# A minibinder for the J domain of Mas5

The binder covered a mostly helical surface on the J domain of Mas5, a mitochondrial protein import protein from Encephalitozoon cuniculi. Basic side chains stood at one end of this surface, alanines and aromatic residues in the middle, and a loop bearing histidine, aspartate and serine at the other end.

Target sequence: GYYKVLELSPGASVAEVRKAYAKQQAKYHLDSPYMKNKLKNAASDEEREKIKKECGEMSARLNSAKSVLFDEKKKKEYDSGM

Starting binder: NDEDEELLEIVRISIEKLEATDDEDSVKDTLKLLVELARDEGNEEALELIEEFAERRGKDNRDIAEFYEELMQ

In silico complex, binder last:
């Protein structure tokens, strides 16, 4: 779910969501320290391509989480269905 | 404290990403988010980093400069 990709407990506040989103987006871009380290430690070109693909998928999941959890109305509806 | 240093790290990395970002809407969205976070935590050092970036980018981009000025009001 959206809270998991943010590494938050379900129902976290909008303020916590915004900070976690910024943290995760900074982490999941190819030039970030986190991603550079993962690419450096990759054992093969195949593994490097998988890491890049997963980075893009994580960034897309973060965008989806933002579209719901930054909006108080949508967040309230999402949290109520949990 | 650890919370202040965490925000500073987030801001530094985010600014590095923004230096390579040409999409003005993405820059504006990120600036708004970072300023909100820094203000909420009272982190003046984070605000200074954000302001330095906005001044650099705003020298050659009027839309960014005007956006940042309104954001800081």
């Amino acid at each position: 779910g959206y809270y998991k990709v943010l590494e938050l407990s379900p129902g976290a506040s909008v303020a916590e969501v915004r900070k976690a989103y910024a943290k995760q987006q900074a982490k999941y871009h190819l030039d970030s320290p986190y991603m550079k380290n993962k690419l450096k430690n990759a054992a093969s070109d195949e593994e490097r391509e998988k890491i890049k693909k997963e980075c893009g998928e994580m960034s897309a999941r973060l965008n989806s989480a933002k579209s719901v959890l930054f909006d108080e109305k949508k967040k309230k509806e999402y949290d109520s269905g949990m | 404290n650890d919370e202040d240093e965490e925000l500073l790290e987030i801001v530094r990395i985010s600014i590095e990403k923004l230096e390579a970002t040409d999409d003005e809407d993405s820059v504006k969205d990120t600036l708004k988010l970072l300023v909100e976070l820094a203000r909420d935590e009272g982190n003046e050092e984070a605000l200074e980093l954000i302001e330095e970036f906005a001044e650099r980018r705003g020298k050659d981009n009027r839309d960014i400069a005007e956006f940042y000025e309104e954001l800081m009001q």

The 73-residue binder met the target through its first two helices. Each trial was compared with the reference, the best design up to that point. All structures and outcomes described here were computed, and none was measured.

1. E6Q and I10E, both in helix 1, were predicted to destabilize the complex severely. Binder E6 had formed salt bridges with target K19 and K23, while I10 lay against those lysines and A22. The variant could not be placed on the target with confidence. Removing an ion-pairing charge and putting a carboxylate into a packed site were both plausible causes.

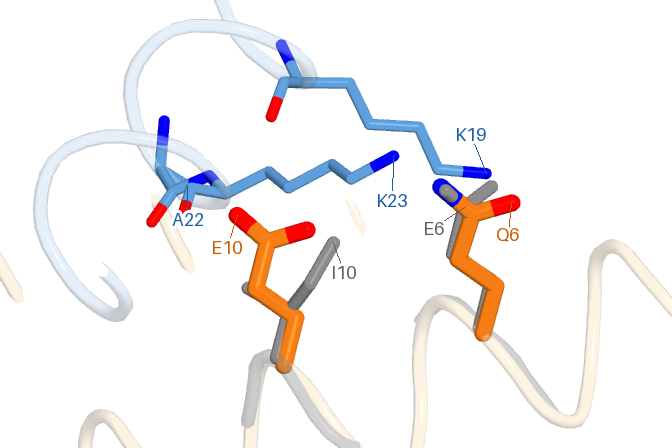
E6Q and I10E, laid onto the earlier pose beside target K19, A22 and K23, with old side chains gray, new ones orange and target residues blue. Throughout, dashed lines are the polar contacts of just the one model drawn; the description keeps to bonds found in a majority of the models.

2. With K17M in helix 1, the modelled interface improved. The lysine had rested on target H29, and the methionine reached S32 as well. Nearby, binder T21 gained a hydrogen bond to target D31, and binder E16 replaced I13 against target P33. A flexible, uncharged chain probably fitted the target loop better. The variant became the reference.

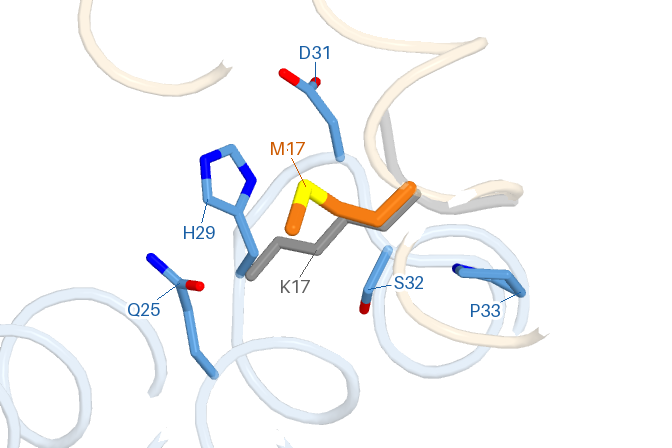
K17M near target H29, D31 and S32, with the old binder laid onto the new pose.

3. The calculation strongly disfavored S14D in helix 1 together with L34F in helix 2. Binder S14 had only grazed target A22 and A26; the aspartate pressed against A26 and hydrogen-bonded to its backbone. Binder F34 brushed target A22, where the leucine had made no lasting contact. The added contacts may have concealed the cost of burying a charge or crowding the helices.

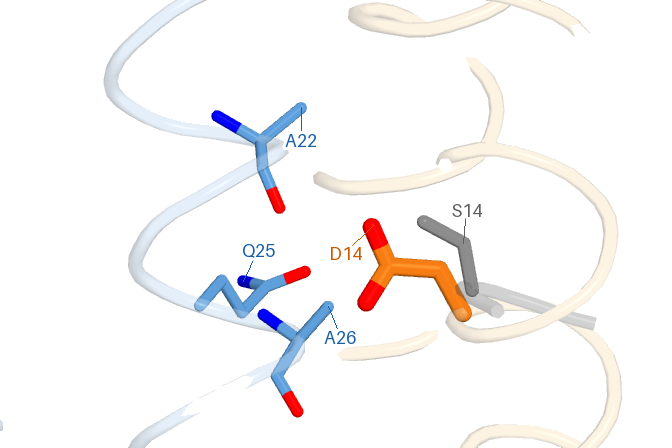
S14D beside target A22, Q25 and A26.

4. D29L and L33M, both in helix 2, were predicted to destabilize the complex. Binder position 29 gave up only a faint contact with target K66. Binder L33, however, had nestled among target R18, Y21, A22 and F70, and methionine retained just Y21 and A22. Branched leucine probably filled this site better, although neither mutation was tested alone.

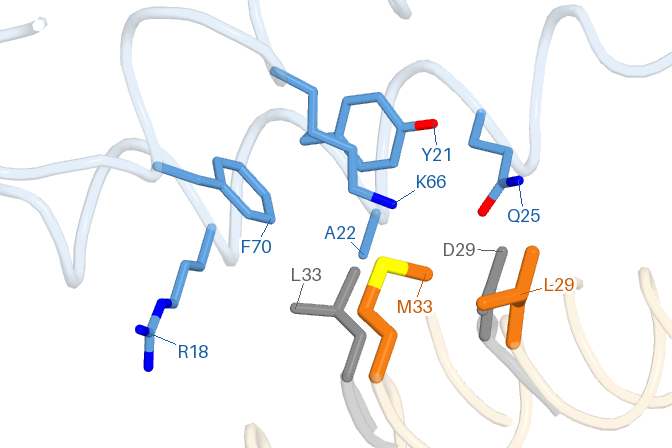
L33M and D29L with target R18, Y21, A22, K66 and F70.

5. E36Q in helix 2 was favored by the calculation. The glutamate had formed a salt bridge with target R18, which the glutamine scarcely reached. Elsewhere, binder E6 regained its ion pair with target K23, I13 returned to target P33, and M17 met target Q25. The benefit may therefore have come from better seating of helix 1. This design became the reference.

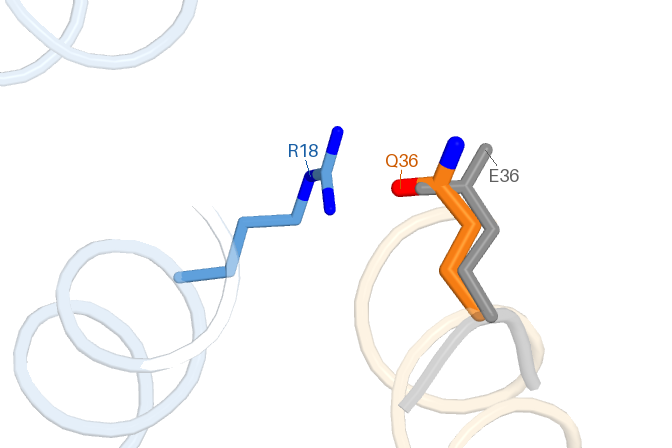
E36Q beside target R18.

6. The modelled interface deteriorated with E16A in helix 1. Both glutamate and alanine lay against target P33, but binder A20 lost its contact with target K36, while binder Q36 gained a hydrogen bond to target R18. These small shifts offered no clear explanation.

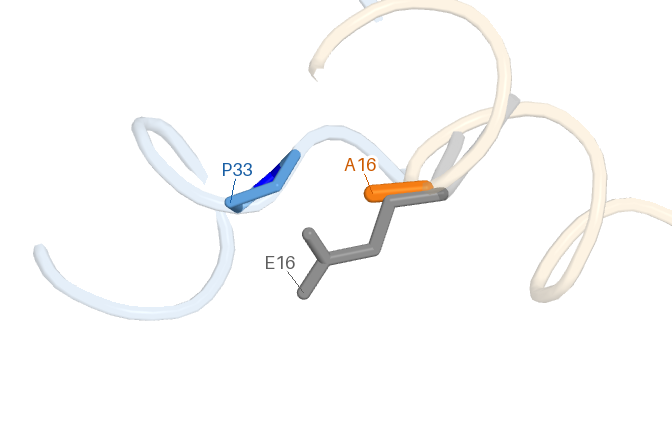
E16A beside target P33.

7. E41N in helix 2 was predicted to destabilize the complex greatly. The glutamate's salt bridge with target K19 vanished, and the shorter, neutral asparagine found no stable partner. Binder E3 also lost a backbone hydrogen bond involving K19. In this reference, the acid appeared to help anchor the binder at the basic end of the site.

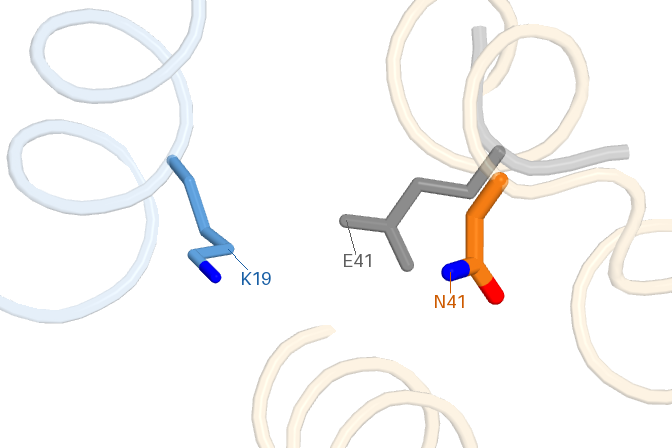
E41N beside target K19.

8. T21Y, in the loop after helix 1, and T30N, in helix 2, were together disfavored. Binder T21 had hydrogen-bonded to target D31; the tyrosine leaned on target H29 instead, and binder M17 lost touch with target D31 and S32. Binder position 30 only skimmed target Q25 before and after. The large ring was the likelier cause, perhaps by holding the two loops apart.

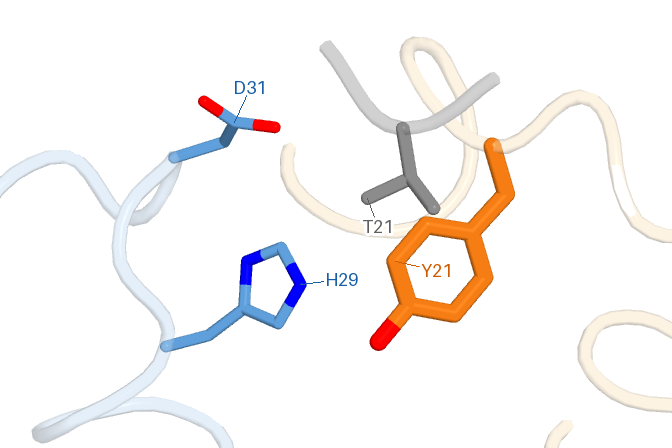
T21Y near target H29 and D31.

9. With I10T and E16K in helix 1, the modelled interface deteriorated sharply. Binder I10 had spanned target K19, A22 and K23, whereas the smaller, more polar threonine kept only A22. At binder position 16, lysine abandoned target P33 for a glancing contact with D31. Binder E6 also stopped packing against target K19. Lost packing at either mutated position could have been responsible.

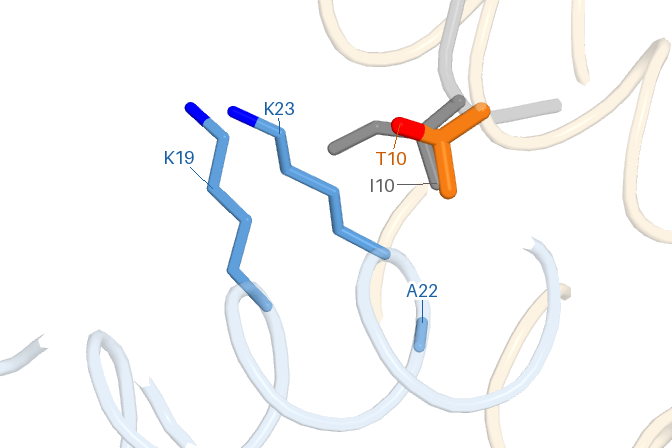
I10T with target K19, A22 and K23.

10. The calculation heavily disfavored I10M combined with M17F, both in helix 1. Binder I10 had covered target K19, A22 and K23, and M17 had fitted among target Q25, H29, D31 and S32. No reliable pose emerged for the variant. Both replacements were hydrophobic, which suggested that side-chain shape mattered at one or both sites.

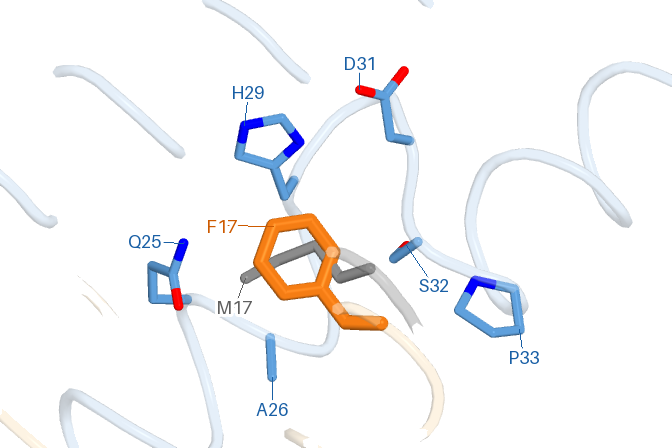
M17F with target Q25, H29, D31 and S32.

11. T21S in the binder's loop and S26F in helix 2 were predicted to stabilize the complex. Serine preserved the hydrogen bond to target D31 and also packed against that residue. Binder S26 had hardly reached target H29, but phenylalanine lay across both H29 and Q25. Binder Q36 also gained a hydrogen bond to target R18. The ring plausibly covered unused surface, though its contribution was not separated from the serine's. Both mutations entered the reference.

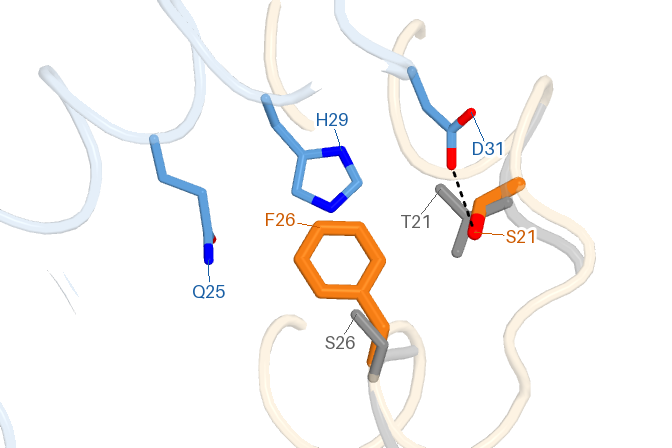
T21S and S26F with target Q25, H29 and D31.

12. D40E and E41N in helix 2 left the predicted stability about the same. Binder position 41 again lost its salt bridge to target K19. Position 40, previously without a lasting contact, now paired with target R18, while binder Q36 lost its hydrogen bond to that arginine. The new ion pair may have compensated, or this reference may have depended less on E41 than that of trial 7. The reference was retained.

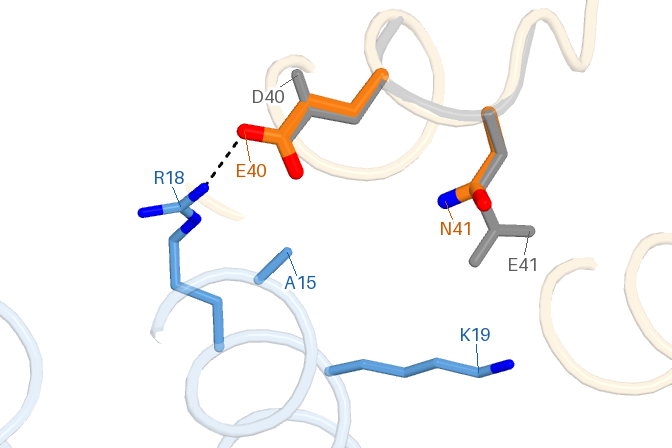
D40E and E41N with target A15, R18 and K19.

13. S21K in the binder's loop was strongly disfavored. The lysine replaced serine's hydrogen bond to target D31 with a salt bridge and also touched target H29, while binder T30 lost a hydrogen bond to target Q25. Read alongside the tyrosine of trial 8, this suggested that the position needed a small side chain more than a complementary charge.

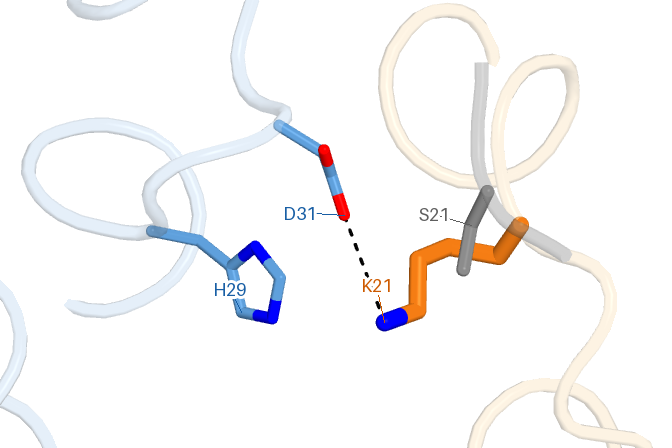
S21K beside target H29 and D31.

14. The modelled interface deteriorated with E16W in helix 1 and L37E in helix 2. Tryptophan contacted target P33, as glutamate had. Binder E37 kept the leucine's contacts with target R18 and K19 and added a salt bridge to R18. Binder D40 also paired with that arginine, while Q36 lost its hydrogen bond to it. The charges may not have repaid the loss of hydrophobic cover, but the tryptophan could also have contributed.

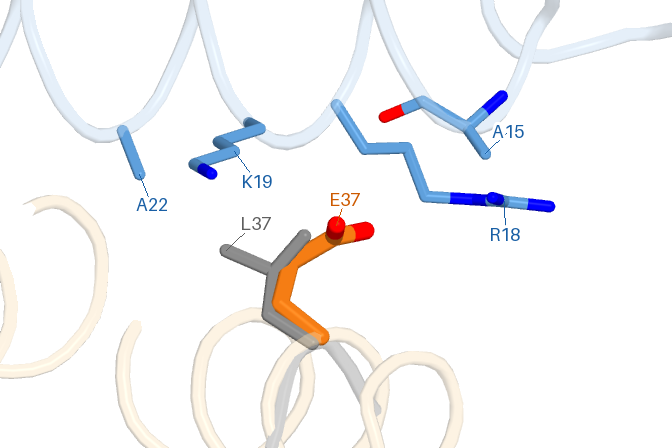
L37E with target A15, R18, K19 and A22.

15. D40E alone, in helix 2, was neutral in the calculation. The longer acid formed a salt bridge with target R18 that the aspartate had lacked, and binder Q36 lost its hydrogen bond to the same residue. The arginine seemed simply to have exchanged partners, and the mutation was not kept.

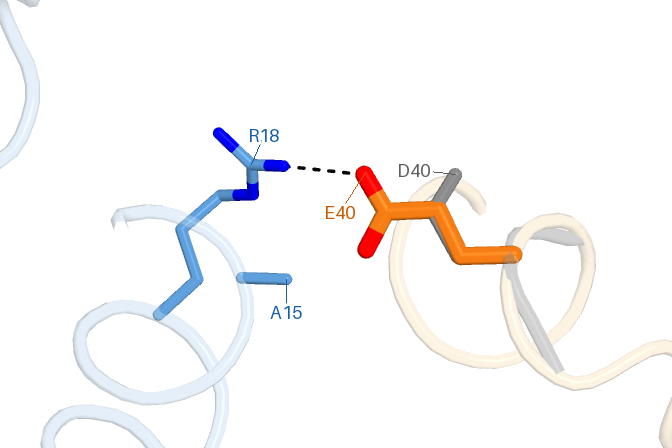
D40E near target A15 and R18.

16. M72A in helix 4 left the modelled interface essentially unchanged. Neither side chain made lasting contact with the target, consistent with a position outside the binding face. The reference kept its methionine.

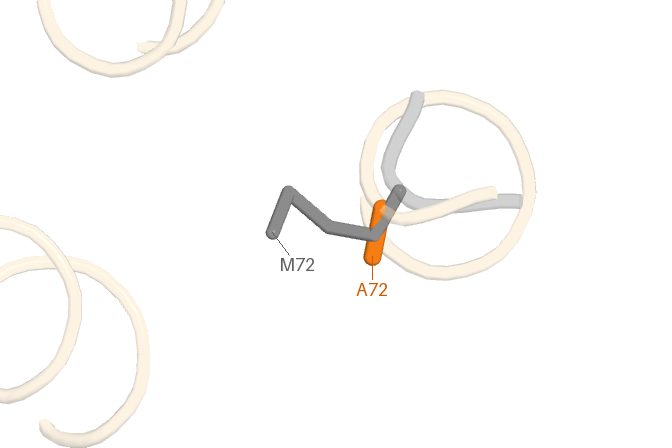
M72A, with no target residue close enough to be drawn.

17. L37V with D40E, both in helix 2, was neither favored nor disfavored. Valine maintained the leucine's packing on target R18 and K19. Binder E40 newly lay against target A15 and R18 and formed an ion pair with the arginine, which lost its hydrogen bond to binder Q36. These exchanges apparently balanced, and the reference stood.

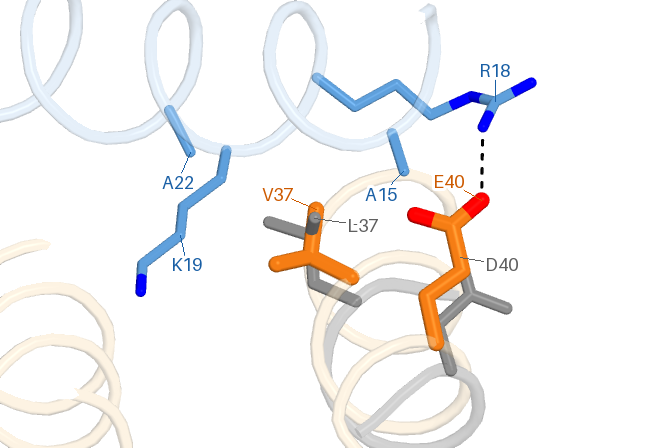
L37V and D40E with target A15, R18, K19 and A22.

18. E16A in helix 1, combined with D40E in helix 2, made little difference to the predicted stability. Alanine again kept the contact with target P33, and binder E40 again took over from Q36 at target R18. The penalty of trial 6 did not recur, suggesting that the value of binder E16 depended on the rest of the design. Neither mutation was adopted.

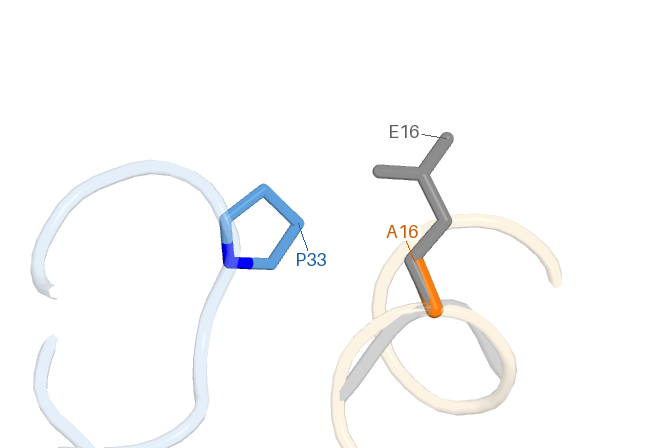
E16A next to target P33.

19. L37V alone, in helix 2, was predicted to leave the complex about as stable. Valine still rested on target R18 and K19. Binder D40 now reached target A15 and paired with R18, at the expense of binder Q36's hydrogen bond, while E41 packed against target K19. A smaller branched hydrophobe evidently sufficed, perhaps because its neighbors closed in. The reference was unchanged.

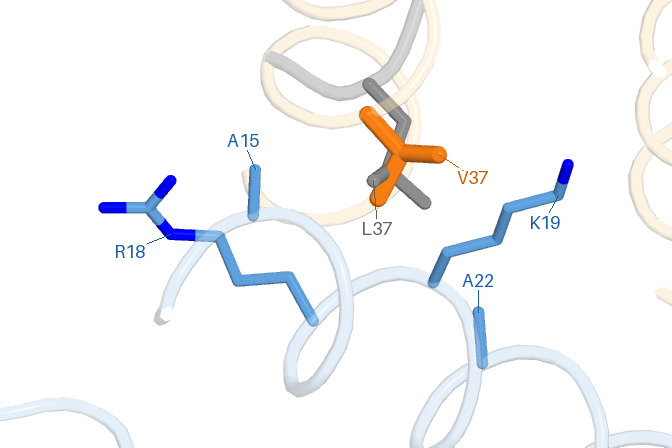
L37V with target A15, R18, K19 and A22.

The best design was that of trial 11, carrying K17M, T21S, S26F and E36Q. The calculation favored it greatly over the starting binder and modelled its interface with confidence.

Final binder: NDEDEELLEIVRISIEMLEASDDEDFVKDTLKLLVQLARDEGNEEALELIEEFAERRGKDNRDIAEFYEELMQ

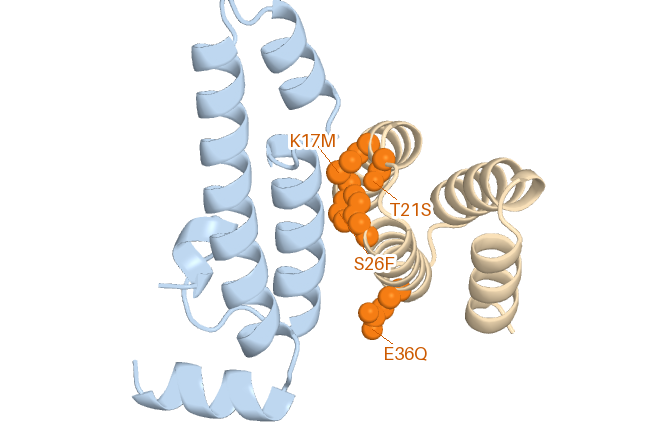
The final complex, with the target pale blue, the binder pale orange and the side chains that differ from the start as orange spheres.

At the center of the site, the predictions favored branched hydrophobic residues: binder I10 over target K19, A22 and K23, binder L33 among target R18, Y21, A22 and F70, and leucine or valine at binder position 37. Binder I13 added packing on target A26 and P33. The evidence for I10 and L33 came only from paired mutations.

At the target loop, they favored flexible methionine at binder position 17 and a small hydroxyl residue at position 21 to hydrogen-bond with target D31. Phenylalanine at binder position 26, over target Q25 and H29, was favored together with that serine. At the basic end, they supported keeping binder E6 and E41 opposite target K19, although E41 was dispensable in one setting. Neutral glutamine was preferred to glutamate at binder position 36, and extra salt bridges to target R18 brought no predicted gain.

The predictions argued against long or bulky residues at binder position 21. More tentatively, they disfavored new charges at the packed positions 10, 14 and 37 and a rigid ring at position 17.